# Shaping a minibinder against a fibronectin type-III domain of tenascin-N

The surface covered by this 66-residue minibinder was a β-sheet face, with its flanking loops, on a fibronectin type-III domain of human tenascin-N. Charged side chains lay there among nonpolar ones and exposed backbone groups. Every structure and effect described here was predicted, and none rests on a binding measurement.

Target sequence: VLGTAWVTDETENSLDVEWENPSTEVDYYKLRYGPMTGQEVAEVTVPKSSDPKSRYDITGLHPGTEYKITVVPMRGELEGKPILLNGRTEID

Starting binder: EEEFRLARSLWFTFRKPGSDNYYFVLIYDEDGKYRIWLEDDNGEEYEAEVPTFEEAIEKVLEILAQ

Modelled complex:
Amino acid sequence: VLGTAWVTDETENSLDVEWENPSTEVDYYKLRYGPMTGQEVAEVTVPKSSDPKSRYDITGLHPGTEYKITVVPMRGELEGKPILLNGRTEID
Amino acid sequence: EEEFRLARSLWFTFRKPGSDNYYFVLIYDEDGKYRIWLEDDNGEEYEAEVPTFEEAIEKVLEILAQ
Repeated sequence: VLGTAWVTDETENSLDVEWENPSTEVDYYKLRYGPMTGQEVAEVTVPKSSDPKSRYDITGLHPGTEYKITVVPMRGELEGKPILLNGRTEID
Repeated sequence: EEEFRLARSLWFTFRKPGSDNYYFVLIYDEDGKYRIWLEDDNGEEYEAEVPTFEEAIEKVLEILAQ
């Protein structure tokens, strides 16, 4: 079960996202994100960390912009329940 | 115990024609039903739970037709 995901750091062009690795068998994660003010959606694959937590630093973002972020636990091509979170980059 | 399924969730954003408003929509299955999360750019949230994917799409379209 994927627990909680958090934005742990923000800059004008990046959001650092962190979440706990669940006790359920998860092979990796798909992280999807996109701005509220556009139709662009990006997706990256994040390997499951050997640490208690996984993290990813989303870069190349627009300043002062709210982003929707989902963390999707994966088993092969199968998806688990997504966790939705928001992050806002700093104003430049 | 959590279920894993092919294409369990659908994400998209869009702007309503003739409007400056943007919407985020997440549709995913949970407990044998489909859950809809819709949020506008003012931060207002709309939630719904429907039994089928087709009904989820119809519900989103209904909200957007307002």

Each trial mutated the reference, meaning the best binder so far, and was compared with it. Mutations were carried forward only after a predicted gain.

## Trial 1: T13Y and F14Q

On the binder's first strand, Thr13 hydrogen-bonded to the backbone of target Gly38, while Phe14 had no steady contact. The mutations left the prediction essentially unchanged. Tyr13 bonded instead to the backbone of target Pro35 and lay against Pro35, Gln39 and Val41, apparently an even trade.

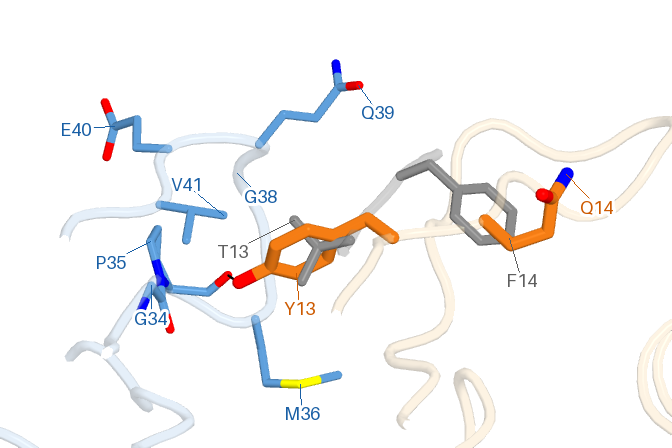
T13Y and F14Q near target Pro35, Gly38, Gln39 and Val41, with old side chains gray, new ones orange and target residues blue. Each close-up shows one of several predicted models, with close polar atoms joined by dashes; the text counts only contacts that most of the models share.

## Trial 2: F4I, R5K and F24W

In the binder's opening loop, Phe4 rested against target Pro73 to Arg75 and Leu78 to Gly80, and Arg5 paired its backbone with that of target Glu79. Phe24, on the second strand, touched target Met36, Lys68 and Leu84. The result was a predicted loss, and the variant could not be placed reliably. Isoleucine may have covered too little surface, or tryptophan may have crowded its neighbors.

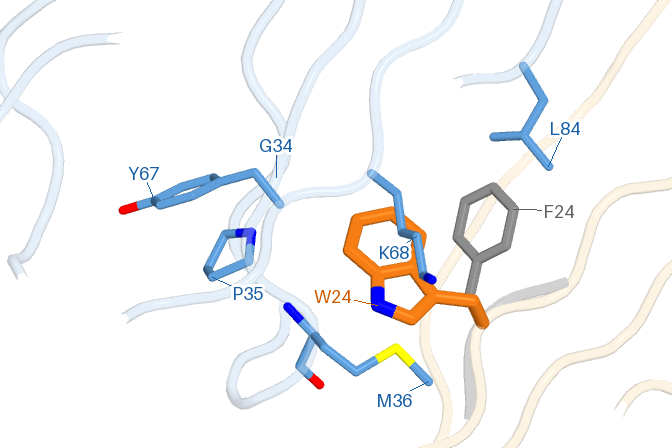
F24W laid onto the earlier design's pose, near target Met36, Lys68 and Leu84.

## Trial 3: R15L and Y22N

Binder Arg15, on the first strand, had no lasting partner, and Tyr22, on the second, leaned on target Thr37. Neither gain nor loss was predicted. Leu15 only grazed target Gln39, and Asn22 target Met36, suggesting that the tyrosine ring was dispensable.

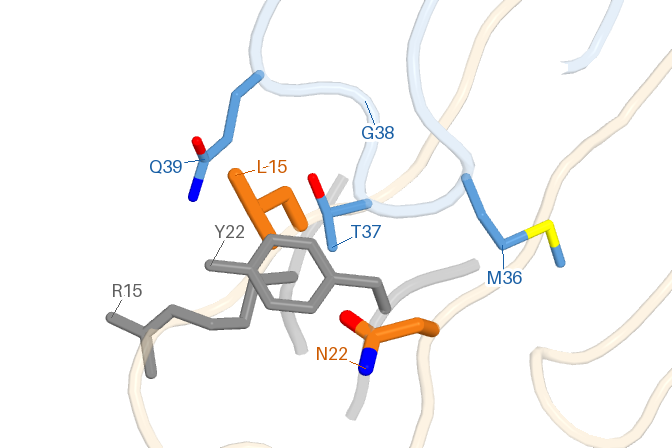
Y22N and R15L beside target Met36 to Gln39.

## Trial 4: L6A, W11F and T13N

Binder Leu6 touched target Glu77 and Leu78. On the first strand, Trp11 covered target Arg32, Tyr33, Val41 and Lys68 to Thr70, and Thr13 bonded to the Gly38 backbone. Together the mutations gave a predicted gain and became part of the reference.

Phe11 kept most of the old contacts, exchanging target Tyr33 for Leu84. Asn13 hydrogen-bonded to the backbones of target Pro35 and Gln39, while Ala6 scarcely reached Leu78. Nearby, binder Phe24 left target Leu84 and met Gly34 and Pro35, and binder Trp37 picked up target Lys68. The smaller ring may have let the sheets settle together while the amide secured the target loop, although no mutation could be credited alone.

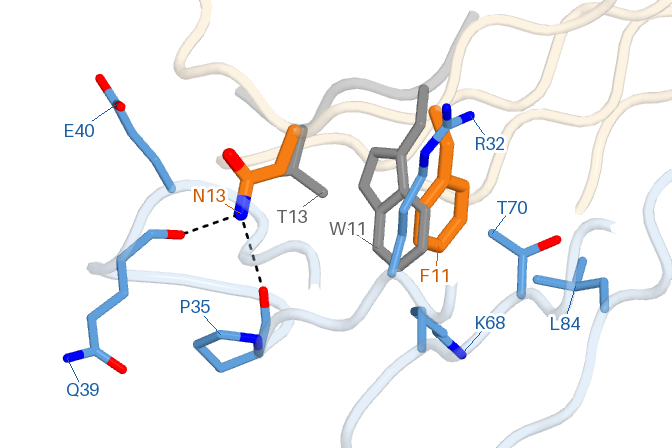
W11F and T13N near target Arg32, Pro35, Gln39, Lys68, Thr70 and Leu84.

## Trial 5: F11Y and Y28V

Binder Phe11 sat on the target sheet, and Tyr28, on the second strand, lay against target Lys81 and Pro82. A large predicted loss followed, with no dependable binding geometry. Burying a new hydroxyl at position 11 could have been costly, as could losing the ring's reach at position 28.

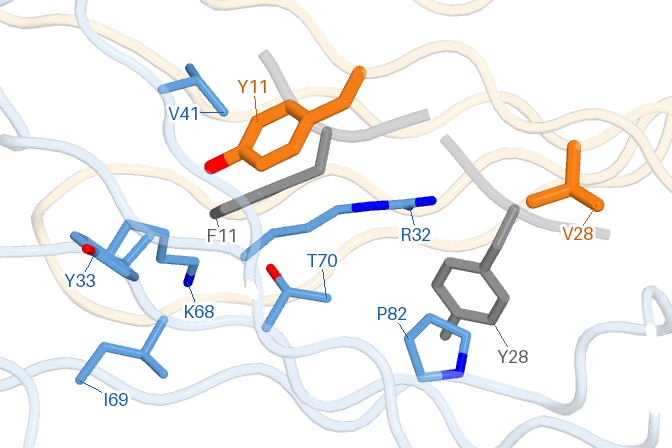
F11Y and Y28V near target Arg32, Val41, Lys68, Thr70 and Pro82.

## Trial 6: F4W and R5S

Binder Phe4 still occupied the site between target Pro73 and Gly80, and Arg5 held target Glu79 backbone to backbone. This pair produced a predicted gain and was kept.

Trp4 retained the phenylalanine's contacts and added target Val26, plausibly because the larger ring filled the site better. Ser5 preserved the backbone bond, which needs no particular side chain. Binder Ser9 gained a backbone hydrogen bond to target Arg32, while binder Arg8 lost its bond to target Glu79 and its contacts with Gly80 and Lys81. Either mutation could have contributed.

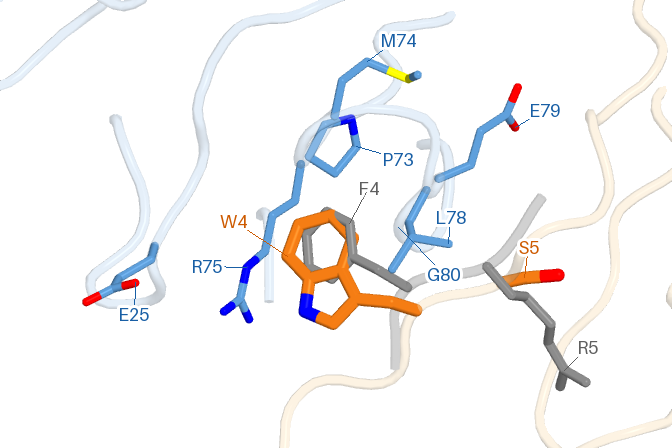
F4W and R5S beside target Pro73 to Arg75 and Leu78 to Gly80.

## Trial 7: Y23L and Y28T

On the binder's second strand, Tyr23 only brushed target Met36, whereas Tyr28 covered target Lys81 and Pro82. The predicted loss was large, and no convincing complex emerged. Shrinking Tyr28 was the feature shared with trial 5, making it the likelier cause, though an effect of Y23L on the binder's fold remained possible.

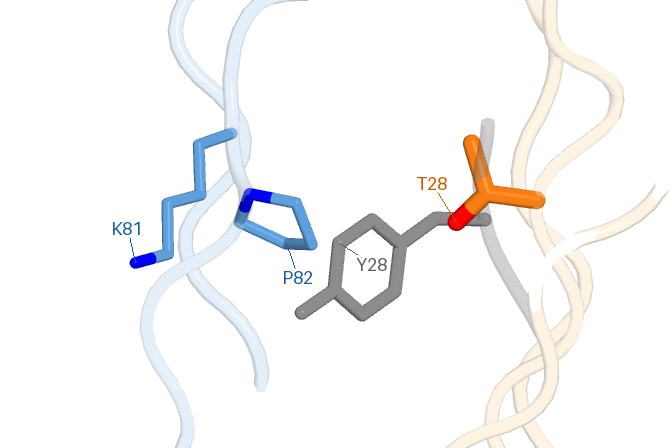
Y28T beside target Lys81 and Pro82.

## Trial 8: S9D

Ser9, in the binder's opening loop, hydrogen-bonded to target Arg32 and Glu79 through both side chain and backbone. This single mutation caused a large predicted loss and left the binder's placement uncertain. A small hydroxyl can donate and accept hydrogen bonds between oppositely charged partners. Aspartate's carboxylate cannot donate, and it probably repelled target Glu79.

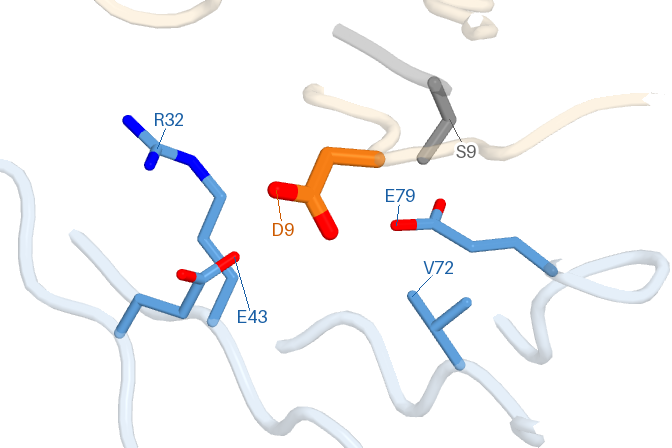
S9D near target Arg32, Glu43, Val72 and Glu79.

## Trial 9: A7I, R8V and E30Q

Binder Ala7 lightly touched target Glu79, Arg8 lay near the like-charged target Arg32, and Glu30, on the second strand, formed a salt bridge with target Lys81. The combination brought a large predicted loss, without a trustworthy structure. Adjacent β-branched residues may have distorted the loop leading to binder Ser9, although removal of the salt bridge was not tested separately.

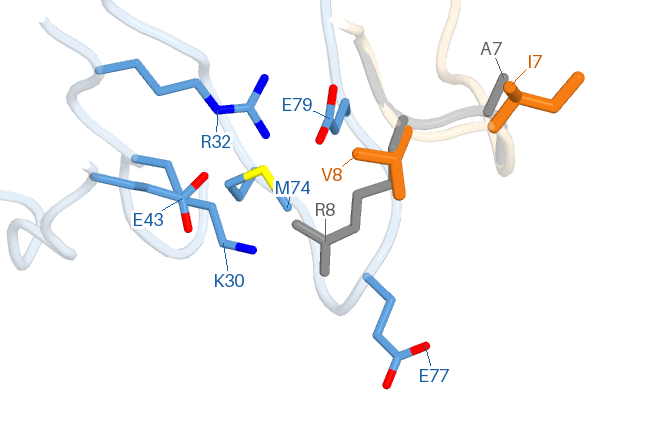
R8V and A7I near target Lys30, Arg32, Met74 and Glu79.

## Trial 10: R8K and N13F

Binder Arg8 faced target Arg32, and Asn13 bonded to the backbones of target Pro35 and Gln39. In the prediction, the variant came out about level with the reference. Lys8 lay against target Glu79, and Phe13 spread over target Gly34 to Met36, Gly38, Val41 and Lys68, as the binder's neighboring rings changed partners. Added packing may have offset the lost hydrogen bonds.

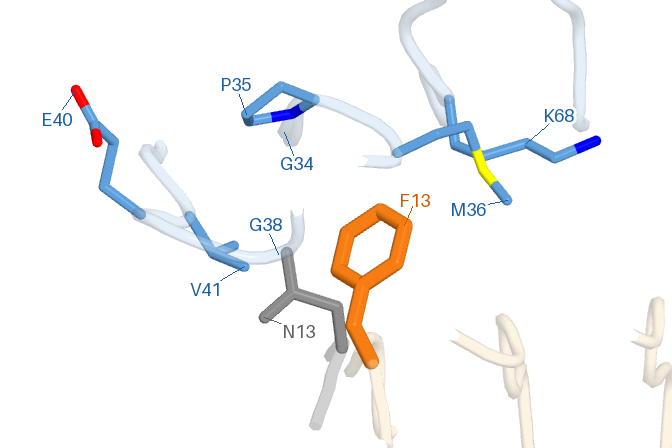
N13F near target Gly34 to Met36, Gly38, Val41 and Lys68.

## Trial 11: R8E and Y22L

Binder Arg8 sat close to target Arg32, and Tyr22 touched target Thr37 and Gly38. Replacing them led to a predicted loss. Glu8 made only marginal contact with target Glu79. Leu22 lay on target Met36 and Thr37 and formed a backbone bond with Met36, while binder Phe24 lost target Val41. These contacts did not clearly explain the result, though the charge reversal may have swapped one repulsion for another.

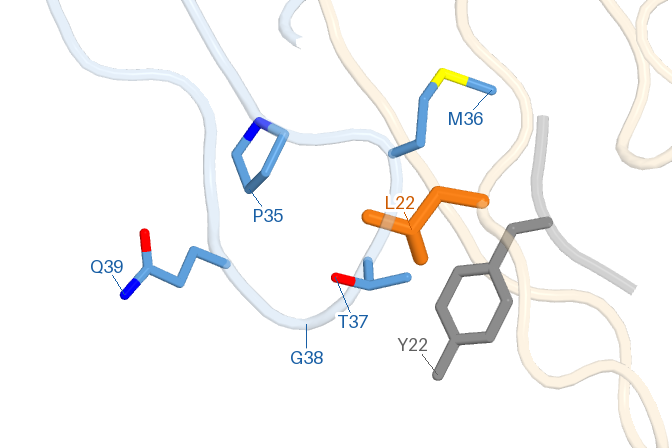
Y22L beside target Pro35 to Gln39.

## Trial 12: A6K and S9T

Binder Ala6 hardly touched target Leu78, while Ser9 bridged target Arg32 and Glu79. The variant suffered a large predicted loss and had no well-defined bound position. Threonine keeps a hydroxyl, so its extra methyl group may have been too much for a site that had also rejected aspartate. Lys6 could have contributed too.

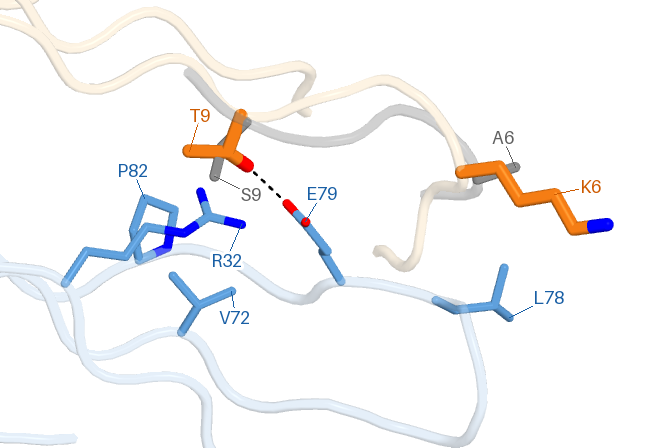
S9T and A6K near target Arg32, Val72, Leu78, Glu79 and Pro82.

## Trial 13: E2I

Near the binder's amino terminus, Glu2 touched target Val1 and Thr24 and bonded to the Val1 backbone. The mutation yielded a predicted gain and entered the reference. Ile2 nestled against target Pro22, Thr24 and Pro73, and binder Leu26 reached target Thr70. This largely nonpolar patch probably suited a branched hydrocarbon better than a carboxylate, even at the price of a hydrogen bond.

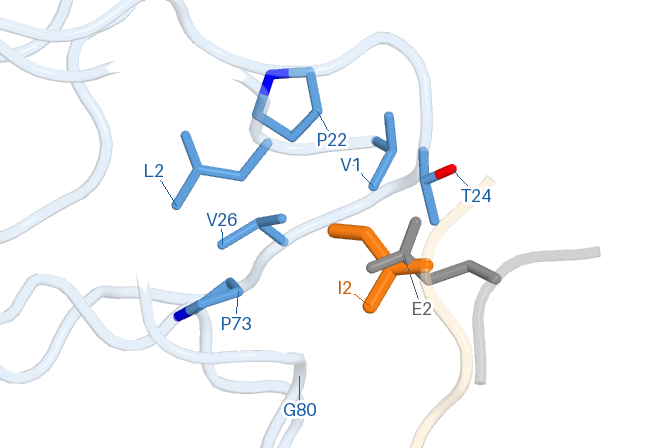
E2I near target Val1, Pro22, Thr24 and Pro73.

## Trial 14: F12W and Y28W

Binder Phe12, on the first strand, skimmed target Val41, and Tyr28 rested on target Lys81 and Pro82. Enlarging both gave a predicted loss. Trp12 found no steady partner, and Trp28 touched the same residues as tyrosine had. Binder Asn13 also lost its bond to target Gln39, so the added bulk may have unsettled the fit elsewhere.

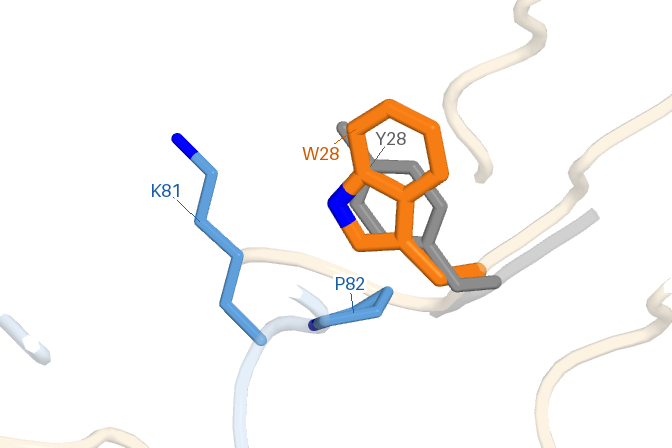
Y28W beside target Lys81 and Pro82.

## Trial 15: N13Y

Binder Asn13 linked the backbones of target Pro35 and Gln39. A predicted loss resulted from its replacement. Tyr13 nevertheless bonded to the backbones of target Gly34 and Pro35 and covered the same residues as Phe13 had. Binder Phe11 gave up target Leu84, and Phe24 gave up target Gly34 and Pro35. Similar shifts had carried no net cost in trial 10, so contacts alone did not explain the loss.

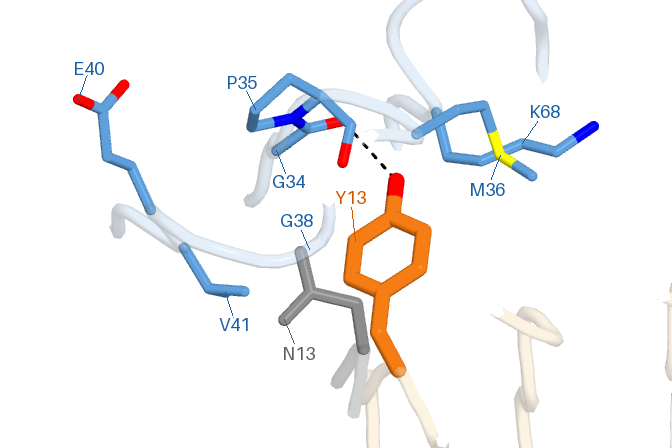
N13Y near target Gly34 to Met36, Gly38, Val41 and Lys68.

## Trial 16: Y22R and E30D

Binder Tyr22 lay on target Thr37 and Gly38, and Glu30 formed its salt bridge with target Lys81. The outcome was a predicted gain, and both mutations were retained. Arg22 lay along target Met36 and Thr37, while the shorter Asp30 barely reached Lys81. The salt bridge thus appeared dispensable, which pointed toward the loop mutations as the problem in trial 9. The source of the gain itself remained unclear.

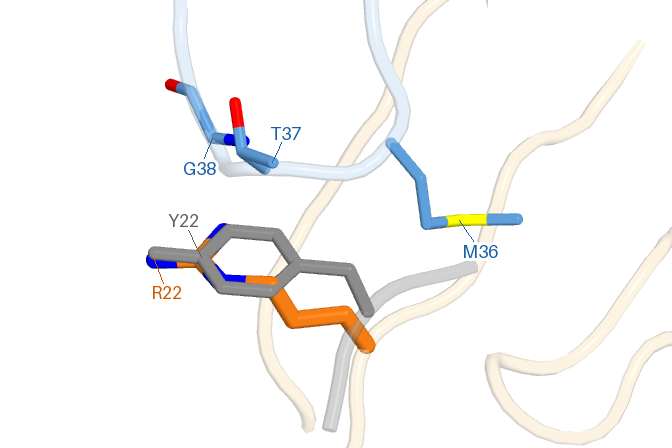
Y22R beside target Met36, Thr37 and Gly38.

## The resulting binder

The best design came from trial 16 and carried E2I, F4W, R5S, L6A, W11F, T13N, Y22R and E30D. It showed a large predicted gain over the start, with a confidently modelled interface.

Final binder: EIEWSAARSLFFNFRKPGSDNRYFVLIYDDDGKYRIWLEDDNGEEYEAEVPTFEEAIEKVLEILAQ

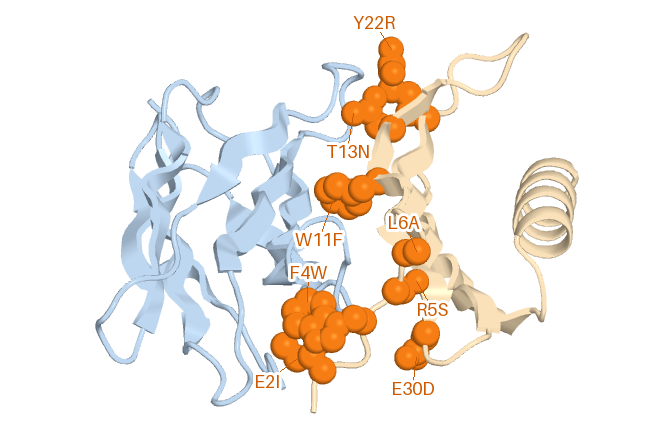
The whole final complex, with the target pale blue, the binder pale orange and side chains that differ from the start as orange spheres.

## What the target wants from a binder

In the binder's opening loop, the predictions favored a nonpolar residue at position 2, against target Pro22, Thr24 and Pro73, and a large aromatic at position 4, reaching from target Val26 to Gly80. Position 5 contributed its backbone. Position 9 did best as serine, bridging target Arg32 and Glu79.

On the binder's strands, the favored designs placed phenylalanine at position 11 on the target sheet, asparagine at 13 against the backbones of target Pro35 and Gln39, and tyrosine at 28 over target Lys81 and Pro82. Binder Phe24, Leu26 and Trp37 completed the packing, and Glu39 paired with target Lys68, though none was varied alone. Position 22 needed no ring, and position 30 no salt bridge.

The predictions argued directly against aspartate at binder position 9 and tyrosine in place of Asn13. Less certainly, because the mutations came in groups, they disfavored resizing Tyr28, removing the ring at position 4, enlarging Phe11 or Phe24, and putting β-branched side chains at positions 7 to 9.